Tryptophan is the residue to notice first on this target: three of them sit in the strands of the site, offering broad, flat, greasy surfaces with a little polar character at the ring edge. The target is a Mutator family transposase from a Brevibacterium species, or possibly one domain of it, and the binder is a small helical protein. Everything below, structures and outcomes alike, is computed; nothing has been measured in a laboratory.

Target sequence: MIMLDGTYFNGWCVLIAYTGTHVIDWQWCDQEKNASWTALISRIPAPVAAIVDGNGPLTTTIKRLWPTTRI

Starting binder sequence: SRARKRELLSIIRQIRAVVRRKARSAASPEERRYLRLFDDGMALMEDYVRRTDFSDPRYYRMLAALLAHMLELARAGRIAAEQFSGFRGLQ

Folding the sequences together gives this model.
């Protein structure tokens, strides 16, 4: 199971993939967009399940790149 | 919360020290550019941490995990250009 979240630091954004205890990977970006999530997610093997917390652009990207992953 | 903030700031400062040292000895202009950009990001994160309340342990733990991971990568020389792909003019 992977948790995916974005956080902002004065207009810069970091996209984070983590297990709840350990960071898997991360991505600098200007905004949480499909392209930014694509850059991060394309580097990560598809998990069985992902937690996205109601994020529409992220959900769309997951369905495209990780078609078998449960959301 | 004061101890949590102090710990996070300490990790950020360690990251910045490593990154600045590696940027001074970088093998290519591209490597130097993304290392300096990474340091700029750490400066923003440092300011953020100074202003932020860490009474929520879940948010604190996530940020601590991220910073610990970044420090490990920085020390290992494994800060990769792909994590800056499409960000602020980097490829």
């Amino acid at each position: 199971m992977i948790m995916l979240d974005g956080t902002y630091f004065n207009g810069w954004c970091v996209l984070i993939a983590y297990t709840g205890t350990h960071v898997i990977d991360w991505q600098w970006c200007d905004q949480e967009k499909n392209a930014s999530w694509t850059a991060l997610i394309s580097r990560i093997p598809a998990p069985v399940a992902a937690i996205v917390d109601g994020n529409g652009p992220l959900t769309t990207t997951i369905k495209r790149l990780w078609p078998t992953t449960r959301i | 919360s004061r101890a949590r903030k102090r710990e996070l700031l300490s990790i950020i400062r360690q990251i910045r020290a490593v990154v600045r040292r590696k940027a001074r000895s970088a093998a290519s202009p591209e490597e130097r550019r993304y290392l300096r950009l990474f340091d700029d990001g750490m400066a923003l994160m440092e300011d953020y941490v100074r202003r932020t309340d860490f009474s929520d342990p879940r948010y604190y733990r996530m940020l601590a995990a991220l910073l610990a991971h970044m420090l490990e990568l920085a020390r290992a020389g494994r800060i990769a250009a792909e994590q800056f792909s499409g960000f602020r003019g980097l490829q």

On the target, W12, W26 and W28 lie in strands, with F9, V14, I16 and Y18 adding more greasy surface. Polar and charged groups sit among them: N10, D25, Q27, D30 and, on a helix, R43. The binder meets this site with helix 2, helix 3 and the loop that follows. In the starting model, binder residues L37, D40 and L44 pack on W12, L66 reaches V14, I16, V23 and W26, and loop residues F84 and F87 both lie against W28.

Each candidate below is compared with the best design so far. Try to guess each answer before reading on.

The first candidate carries the swap G41L. Binder residue G41, on helix 2, makes only slight contact with target residues W12 and W28. How would you describe the impact of G41L on binding?

Result: Negative, most likely, by the computed ranking. The starting design stays in place. The model gives L41 no trustworthy position. Glycine has no side chain, so leucine's added bulk may simply lack room beside the two tryptophans.

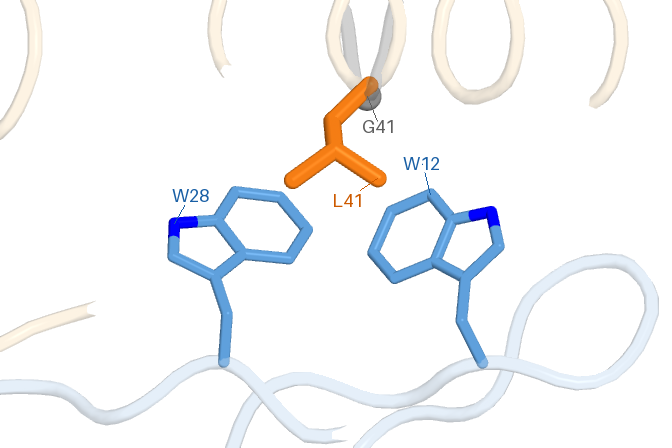
Swap G41L beside target residues W12 and W28, with the old side chain in gray, the new one in orange and the target's residues in blue. In every panel, a dashed line is a polar contact in that particular model; the text goes by what most predictions agree on, which may be fewer bonds.

The next candidate changes the binder's loop: F84, which packs on the target's W28, becomes valine. Would F84V be a gain or a loss for binding to the target?

Result: A loss is predicted, and F84 is kept. V84 only grazes Q27 and W28. Nearby, E82 gains a backbone hydrogen bond to Q27, but D40 loses its packing on W12 and F87 its packing on C29 and D30. Valine is smaller and has no aromatic ring, so it probably covers W28 less well.

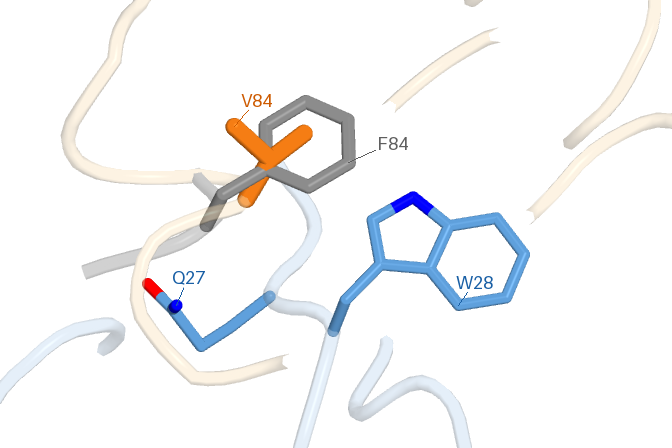
Swap F84V in the binder's loop, near target residues Q27 and W28.

Two swaps on helix 2 come together here, M45I and R51E. M45 packs on the target's F9, while R51 lightly touches N10. Does the pair M45I and R51E improve complementarity at the interface with the target?

Result: Yes, binding improves, according to the prediction, and both swaps are carried forward. I45 still packs on F9, E51 has no steady contact with the target, and L44 now also packs on N10. Isoleucine keeps the greasy match to F9, but the contacts don't explain the gain, and the pair can't be separated.

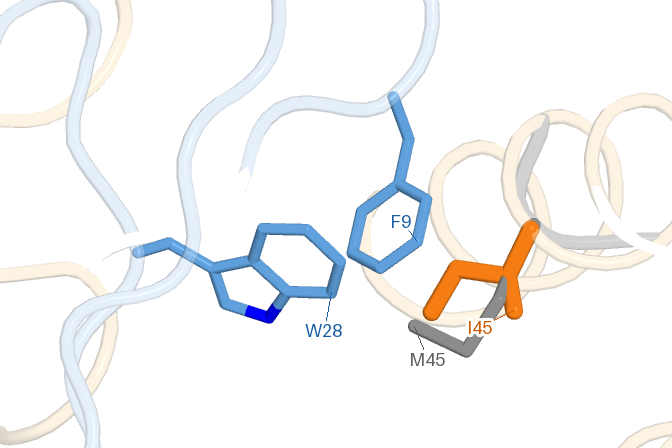
Swap M45I on helix 2, shown with target residues F9 and W28.

Now the loop again, with Q83P. Binder residue Q83 is busy: it hydrogen-bonds to D25, packs on W26, and makes backbone hydrogen bonds to Q27 and W28. How would you characterise the impact of Q83P on the bound state?

Result: The bound state is destabilised, the models predict, so Q83 remains. P83 keeps the packing on W26 and the backbone bonds, but not the hydrogen bond to D25. Around it, F38 leaves W28, L66 leaves W26 and R88 leaves W12, while I45, M70 and F84 pick up packing on the tryptophans. Proline's side chain is purely hydrocarbon, so it likely has nothing polar to offer near D25.

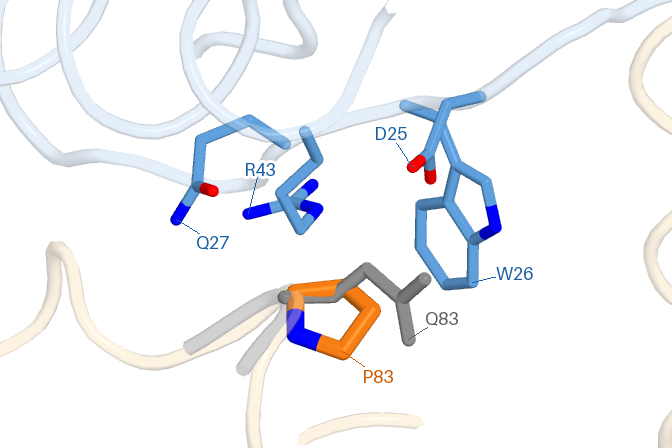
Swap Q83P in the loop, near target residues D25, W26, Q27 and R43.

Further along the binder, R88 packs on the target's W12. This candidate makes it tyrosine. How would you describe the impact of R88Y on binding?

Result: Negative, most likely, on the computed ranking; R88 is retained. Y88 doesn't take over the packing on W12 and merely brushes D30. I45 gains packing on W28 and S85 a hydrogen bond to Q27, but E82 loses its backbone bond to R43. One plausible reason is the loss of arginine's positive charge close to the acidic D30.

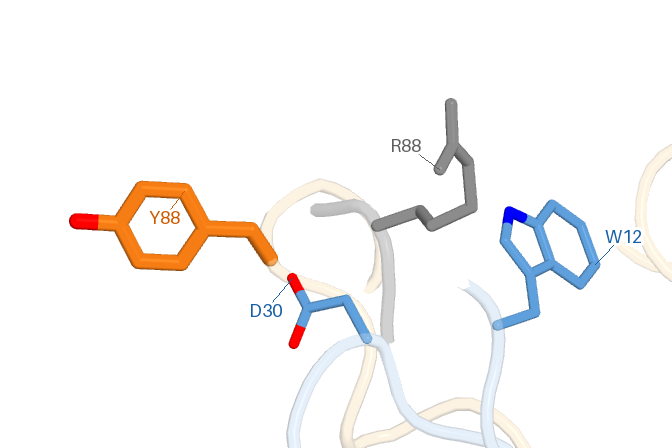
Swap R88Y near the end of the binder, with target residues W12 and D30.

Helix 3 takes two swaps at once, R61S and M62D. R61 lightly touches the target's Y18, and M62 packs on I16 and Y18. Would R61S with M62D be a gain or a loss for binding to the target?

Result: A loss, by prediction, and neither swap is kept. S61 and D62 both lack steady contact with the target, and L44 no longer packs on N10. A charged aspartate is a poor match for greasy I16, which may explain part of the drop, though the two swaps were never tested apart.

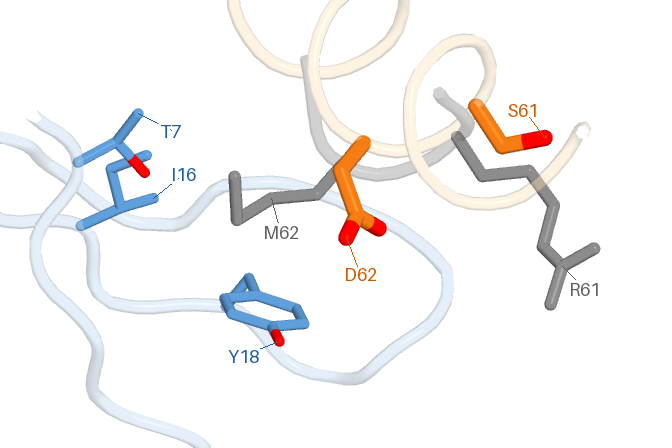
Swaps R61S and M62D on helix 3, near target residues T7, I16 and Y18.

This candidate pairs L44F on helix 2 with F84L in the loop. In the best design so far, L44 packs on N10 and W12, and F84 packs on W28. Does the pair L44F and F84L improve complementarity at the interface with the target?

Result: No, binding worsens, and the predicted drop is large. Both positions revert. Oddly, F44 and L84 keep the same packing partners as the residues they replace. I45 gains packing on W28, while E82 loses its backbone bond to R43 and R88 its packing on W12. Perhaps the changed side-chain sizes fit less snugly, but the pair doesn't show which swap matters more.

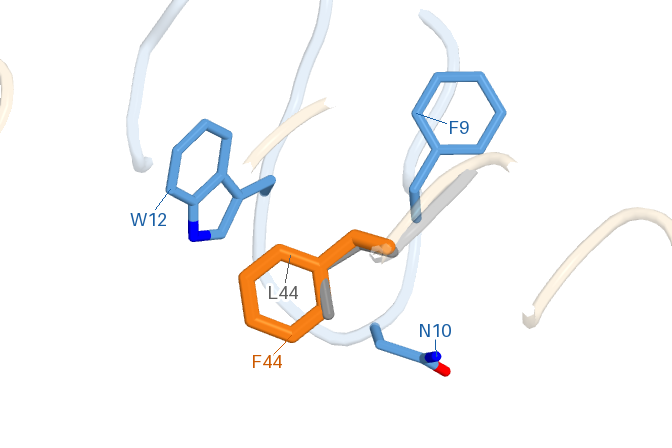
Swap L44F on helix 2, near target residues F9, N10 and W12.

L66, on helix 3, sits in a very greasy part of the site, packing on the target's V14, I16, V23 and W26. Here it becomes methionine. How would you characterise the impact of L66M on the bound state?

Result: The bound state is destabilised, as modelled, so L66 stays. M66 packs on F9 and I16 but gives up V14, V23 and W26. Methionine is greasy too, but its longer, unbranched chain probably fills this pocket less well than leucine.

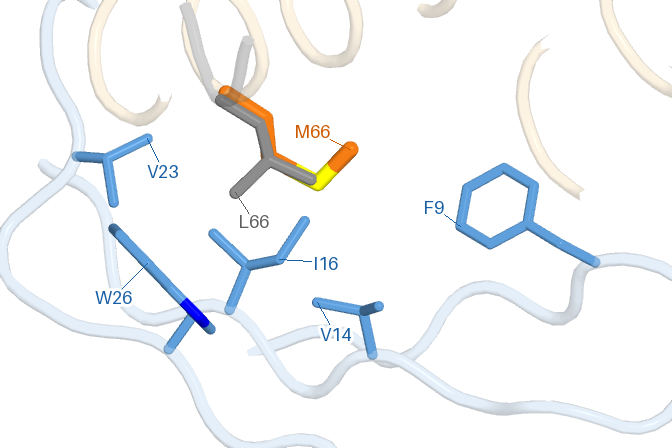
Swap L66M on helix 3, near target residues F9, V14, I16, V23 and W26.

Position 83 returns, this time with Q83H. As before, the binder's Q83 hydrogen-bonds to D25, packs on W26, and pairs through its backbone with Q27 and W28. How would you describe the impact of Q83H on binding?

Result: Positive, most likely, in the computed ranking, and H83 is carried forward. It keeps the packing on W26 and the backbone bonds, although this model shows no hydrogen bond to D25. The contacts alone therefore don't explain the gain. Histidine's ring is both aromatic and polar, which may suit a spot between W26 and D25.

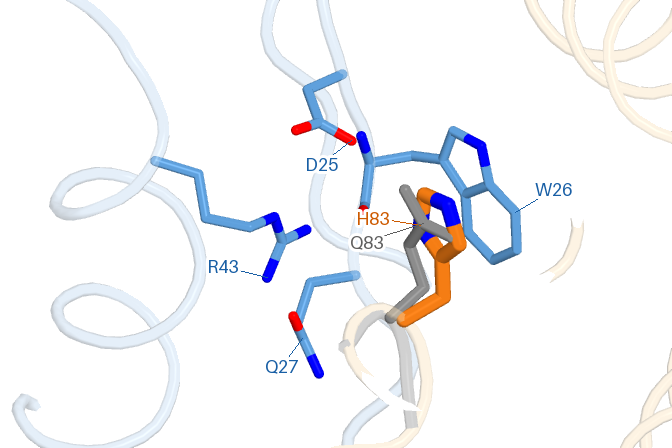
Swap Q83H in the loop, near target residues D25, W26, Q27 and R43.

F87 is a loop residue of the binder that packs on four target residues: W12, W28, C29 and D30. Would F87L be a gain or a loss for binding to the target?

Result: A loss, the prediction says, and F87 is kept. L87 packs on the same four residues. Elsewhere, D40 leaves W12, L66 leaves V23 and E82 loses a backbone bond to Q27; I45 and M70 gain packing on W28, and S85 a hydrogen bond to Q27. Leucine lacks the flat aromatic face of phenylalanine, which probably matters beside tryptophans.

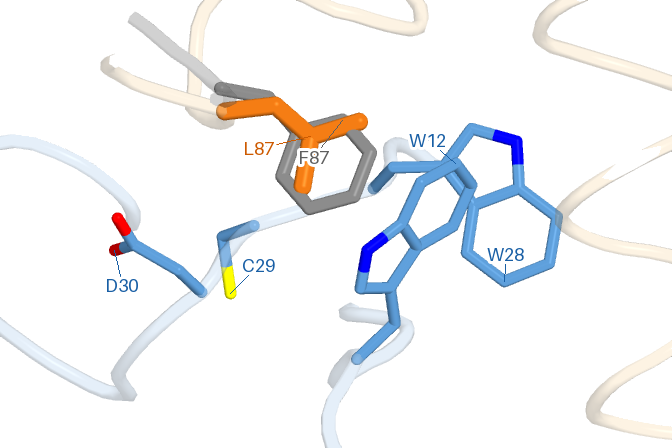
Swap F87L in the loop, near target residues W12, W28, C29 and D30.

Back on helix 2, L44 packs on the target's W12 in the best design so far. The swap is L44V. Does L44V improve complementarity at the interface with the target?

Result: No, binding worsens in the prediction, and L44 remains. V44 packs on both F9 and W12, so the loss doesn't come from missing partners. Valine is smaller than leucine and may leave space unfilled there.

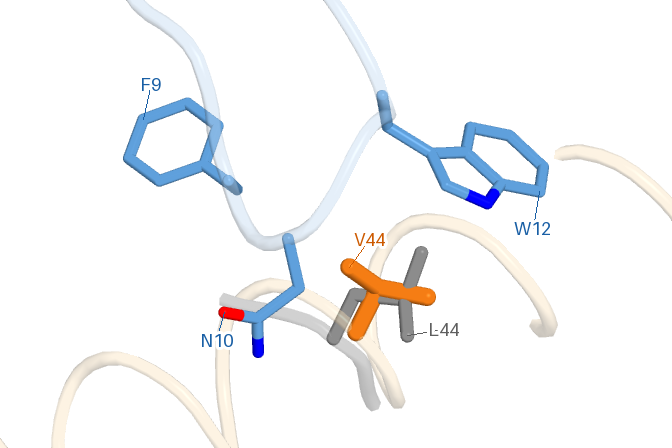
Swap L44V on helix 2, near target residues F9, N10 and W12.

Two swaps arrive together: L73M on helix 3 and E82S in the loop. L73 packs on the target's W26. E82 packs on R43 and makes backbone hydrogen bonds to Q27 and R43. How would you characterise the impact of L73M with E82S on the bound state?

Result: The bound state is stabilised, by prediction, and both swaps are carried forward. M73 still packs on W26. S82 keeps the backbone bonds but not the packing on R43. H69 now hydrogen-bonds to the backbone of I24 and packs on W26, and I45 packs on W28; M62 loses Y18, and S85 a backbone bond to Q27. Giving up an acid beside the basic R43 would not look helpful by charge alone, so the cause stays open, as does each swap's share.

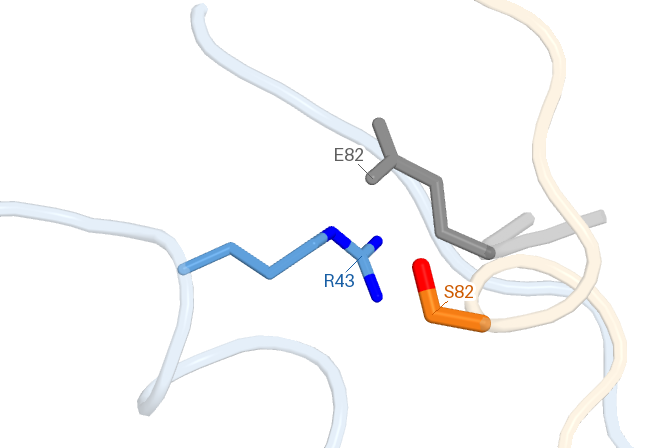
Swap E82S in the loop, near target residue R43.

E72, on helix 3, has no steady contact with the target. This candidate reverses its charge. How would you describe the impact of E72R on binding?

Result: Negligible, most likely, by the computed ranking, so the best design so far keeps E72. R72 makes no steady contact either. Some contacts shift elsewhere: Y59 gains a hydrogen bond to T7 and M62 packing on Y18, while I45 loses W28 and H69 a hydrogen bond to W26. A side chain this far from the target probably has little say, whatever its charge.

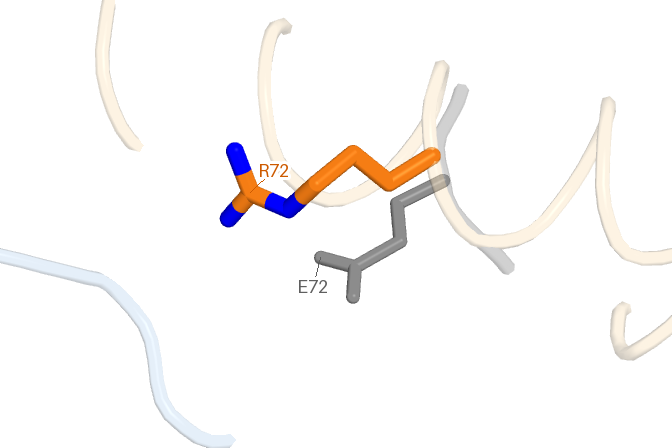
Swap E72R on helix 3, where no target residue lies close enough to be drawn.

F38, on helix 2, packs on two of the target's tryptophans, W26 and W28. Would F38H be a gain or a loss for binding to the target?

Result: A gain is predicted, and H38 is carried forward. H38 still packs on W26 and W28 and adds a hydrogen bond to W28. Y59 gains its bond to T7 and M62 its packing on Y18, while I45 loses W28, L63 loses F9 and H69 a hydrogen bond to W26. Most of those distant shifts also came with E72R, which changed little, so the new polar contact is the likelier reason.

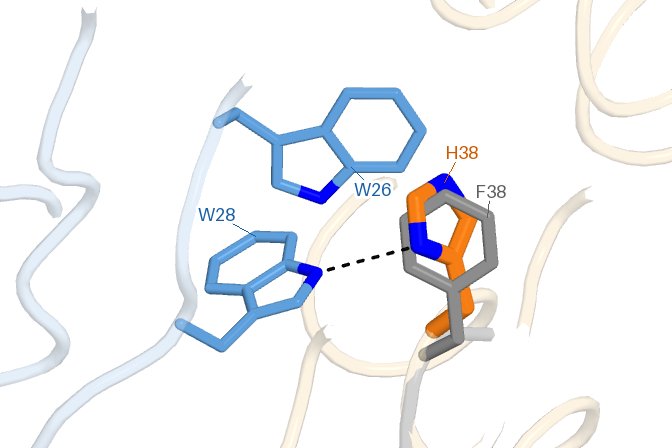
Swap F38H on helix 2, near target residues W26 and W28.

Both loop phenylalanines change in this candidate, F84L and F87Y. F84 packs on W28; F87 packs on W12, W28, C29 and D30. Does the pair F84L and F87Y improve complementarity at the interface with the target?

Result: No, binding worsens, as computed, and both phenylalanines stay. L84 still packs on W28. Y87 gains a hydrogen bond to W12 and keeps its packing on W12, C29 and D30, but leaves W28. M42 also leaves W28, though I45 now packs there. Weaker aromatic cover of W28 may be to blame, but the pair hides each swap's share.

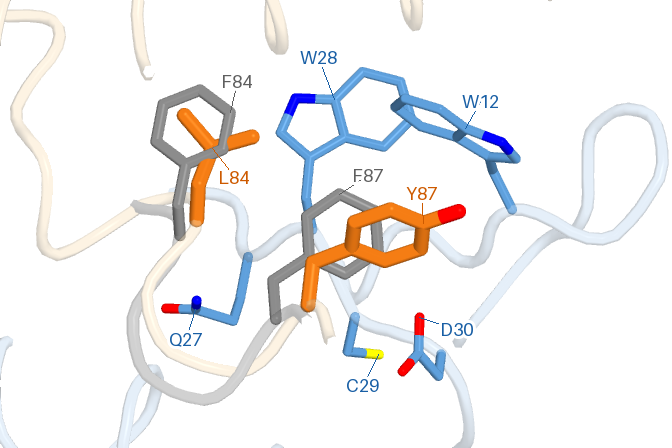
Swaps F84L and F87Y in the loop, near target residues W12, Q27, W28, C29 and D30.

Here L44Y on helix 2 joins L66N on helix 3. L44 packs on the target's W12, and L66 on V14, I16, V23 and W26. How would you characterise the impact of L44Y with L66N on the bound state?

Result: The bound state is destabilised, with a large predicted drop, and both leucines are kept. The model can't place Y44 or N66 with any certainty. Polar asparagine probably suits the greasy surface around L66 badly, but how much each swap costs is unknown.

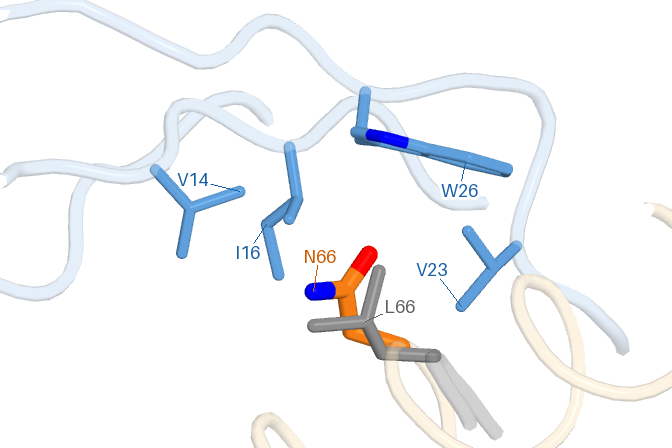
Swap L66N on helix 3, near target residues V14, I16, V23 and W26.

F84, packing on the target's W28, now becomes tyrosine, which is the same ring plus a hydroxyl group. How would you describe the impact of F84Y on binding?

Result: Negative, most likely, and by a wide margin in the computed ranking; F84 stays. Y84 still packs on W28, I45 gains packing there, and G86 forms a backbone hydrogen bond with D30, while M42 leaves W28. The added hydroxyl is polar, and it may be poorly accommodated in a greasy spot.

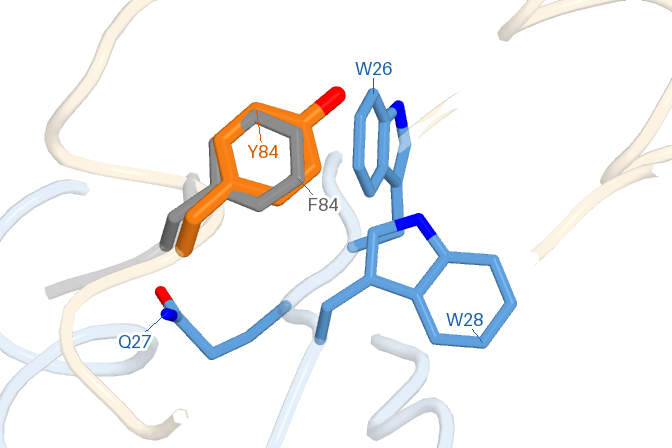
Swap F84Y in the loop, near target residues W26, Q27 and W28.

The overall best design is therefore the one reached with F38H. It carries F38H, M45I, R51E, L73M, E82S and Q83H, and is predicted to bind far better than the starting design.

Final binder sequence: SRARKRELLSIIRQIRAVVRRKARSAASPEERRYLRLHDDGMALIEDYVRETDFSDPRYYRMLAALLAHMLEMARAGRIAASHFSGFRGLQ

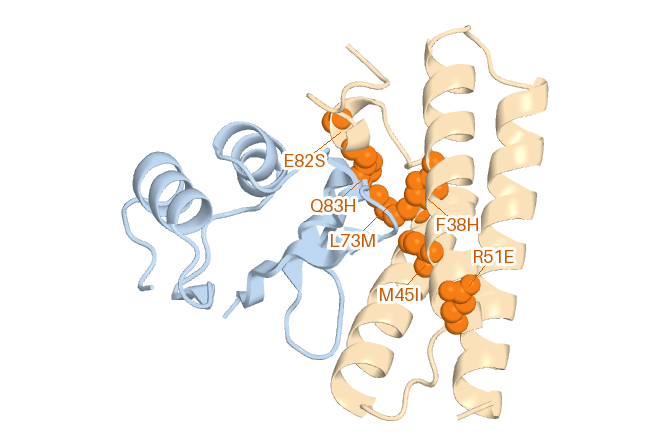
The whole final complex, target in pale blue and binder in pale orange, with the side chains that differ from the start as orange spheres.

What does this target want from a binder? The predictions favor greasy side chains of the right size against its tryptophans and their neighbours. In the loop, keep phenylalanine at 84 and 87: valine or tyrosine at 84, and leucine at 87, each lose on their own, while F84L and F87Y lose only in combinations. On the helices, keep leucine at 44 and 66. L44V and L66M lose alone; larger or more polar choices there fail in pairs, so their separate costs are uncertain. Methionine at 62 also looks worth keeping, though M62D was tried only alongside R61S.

Histidine is favored at 38, where it meets W26 and W28, and at 83, near W26 and D25. Both spots seem to welcome a ring with some polarity, whereas proline at 83 is disfavored. Keep arginine at 88, near D30, rather than tyrosine, and glycine at 41, where leucine's bulk is predicted to hurt.

M45I with R51E, and L73M with E82S, are favored as pairs, with the credit unassigned. Position 72 appears indifferent to charge. Above all, don't take a kept contact as proof of a good swap: several losing candidates still touch the same target residues.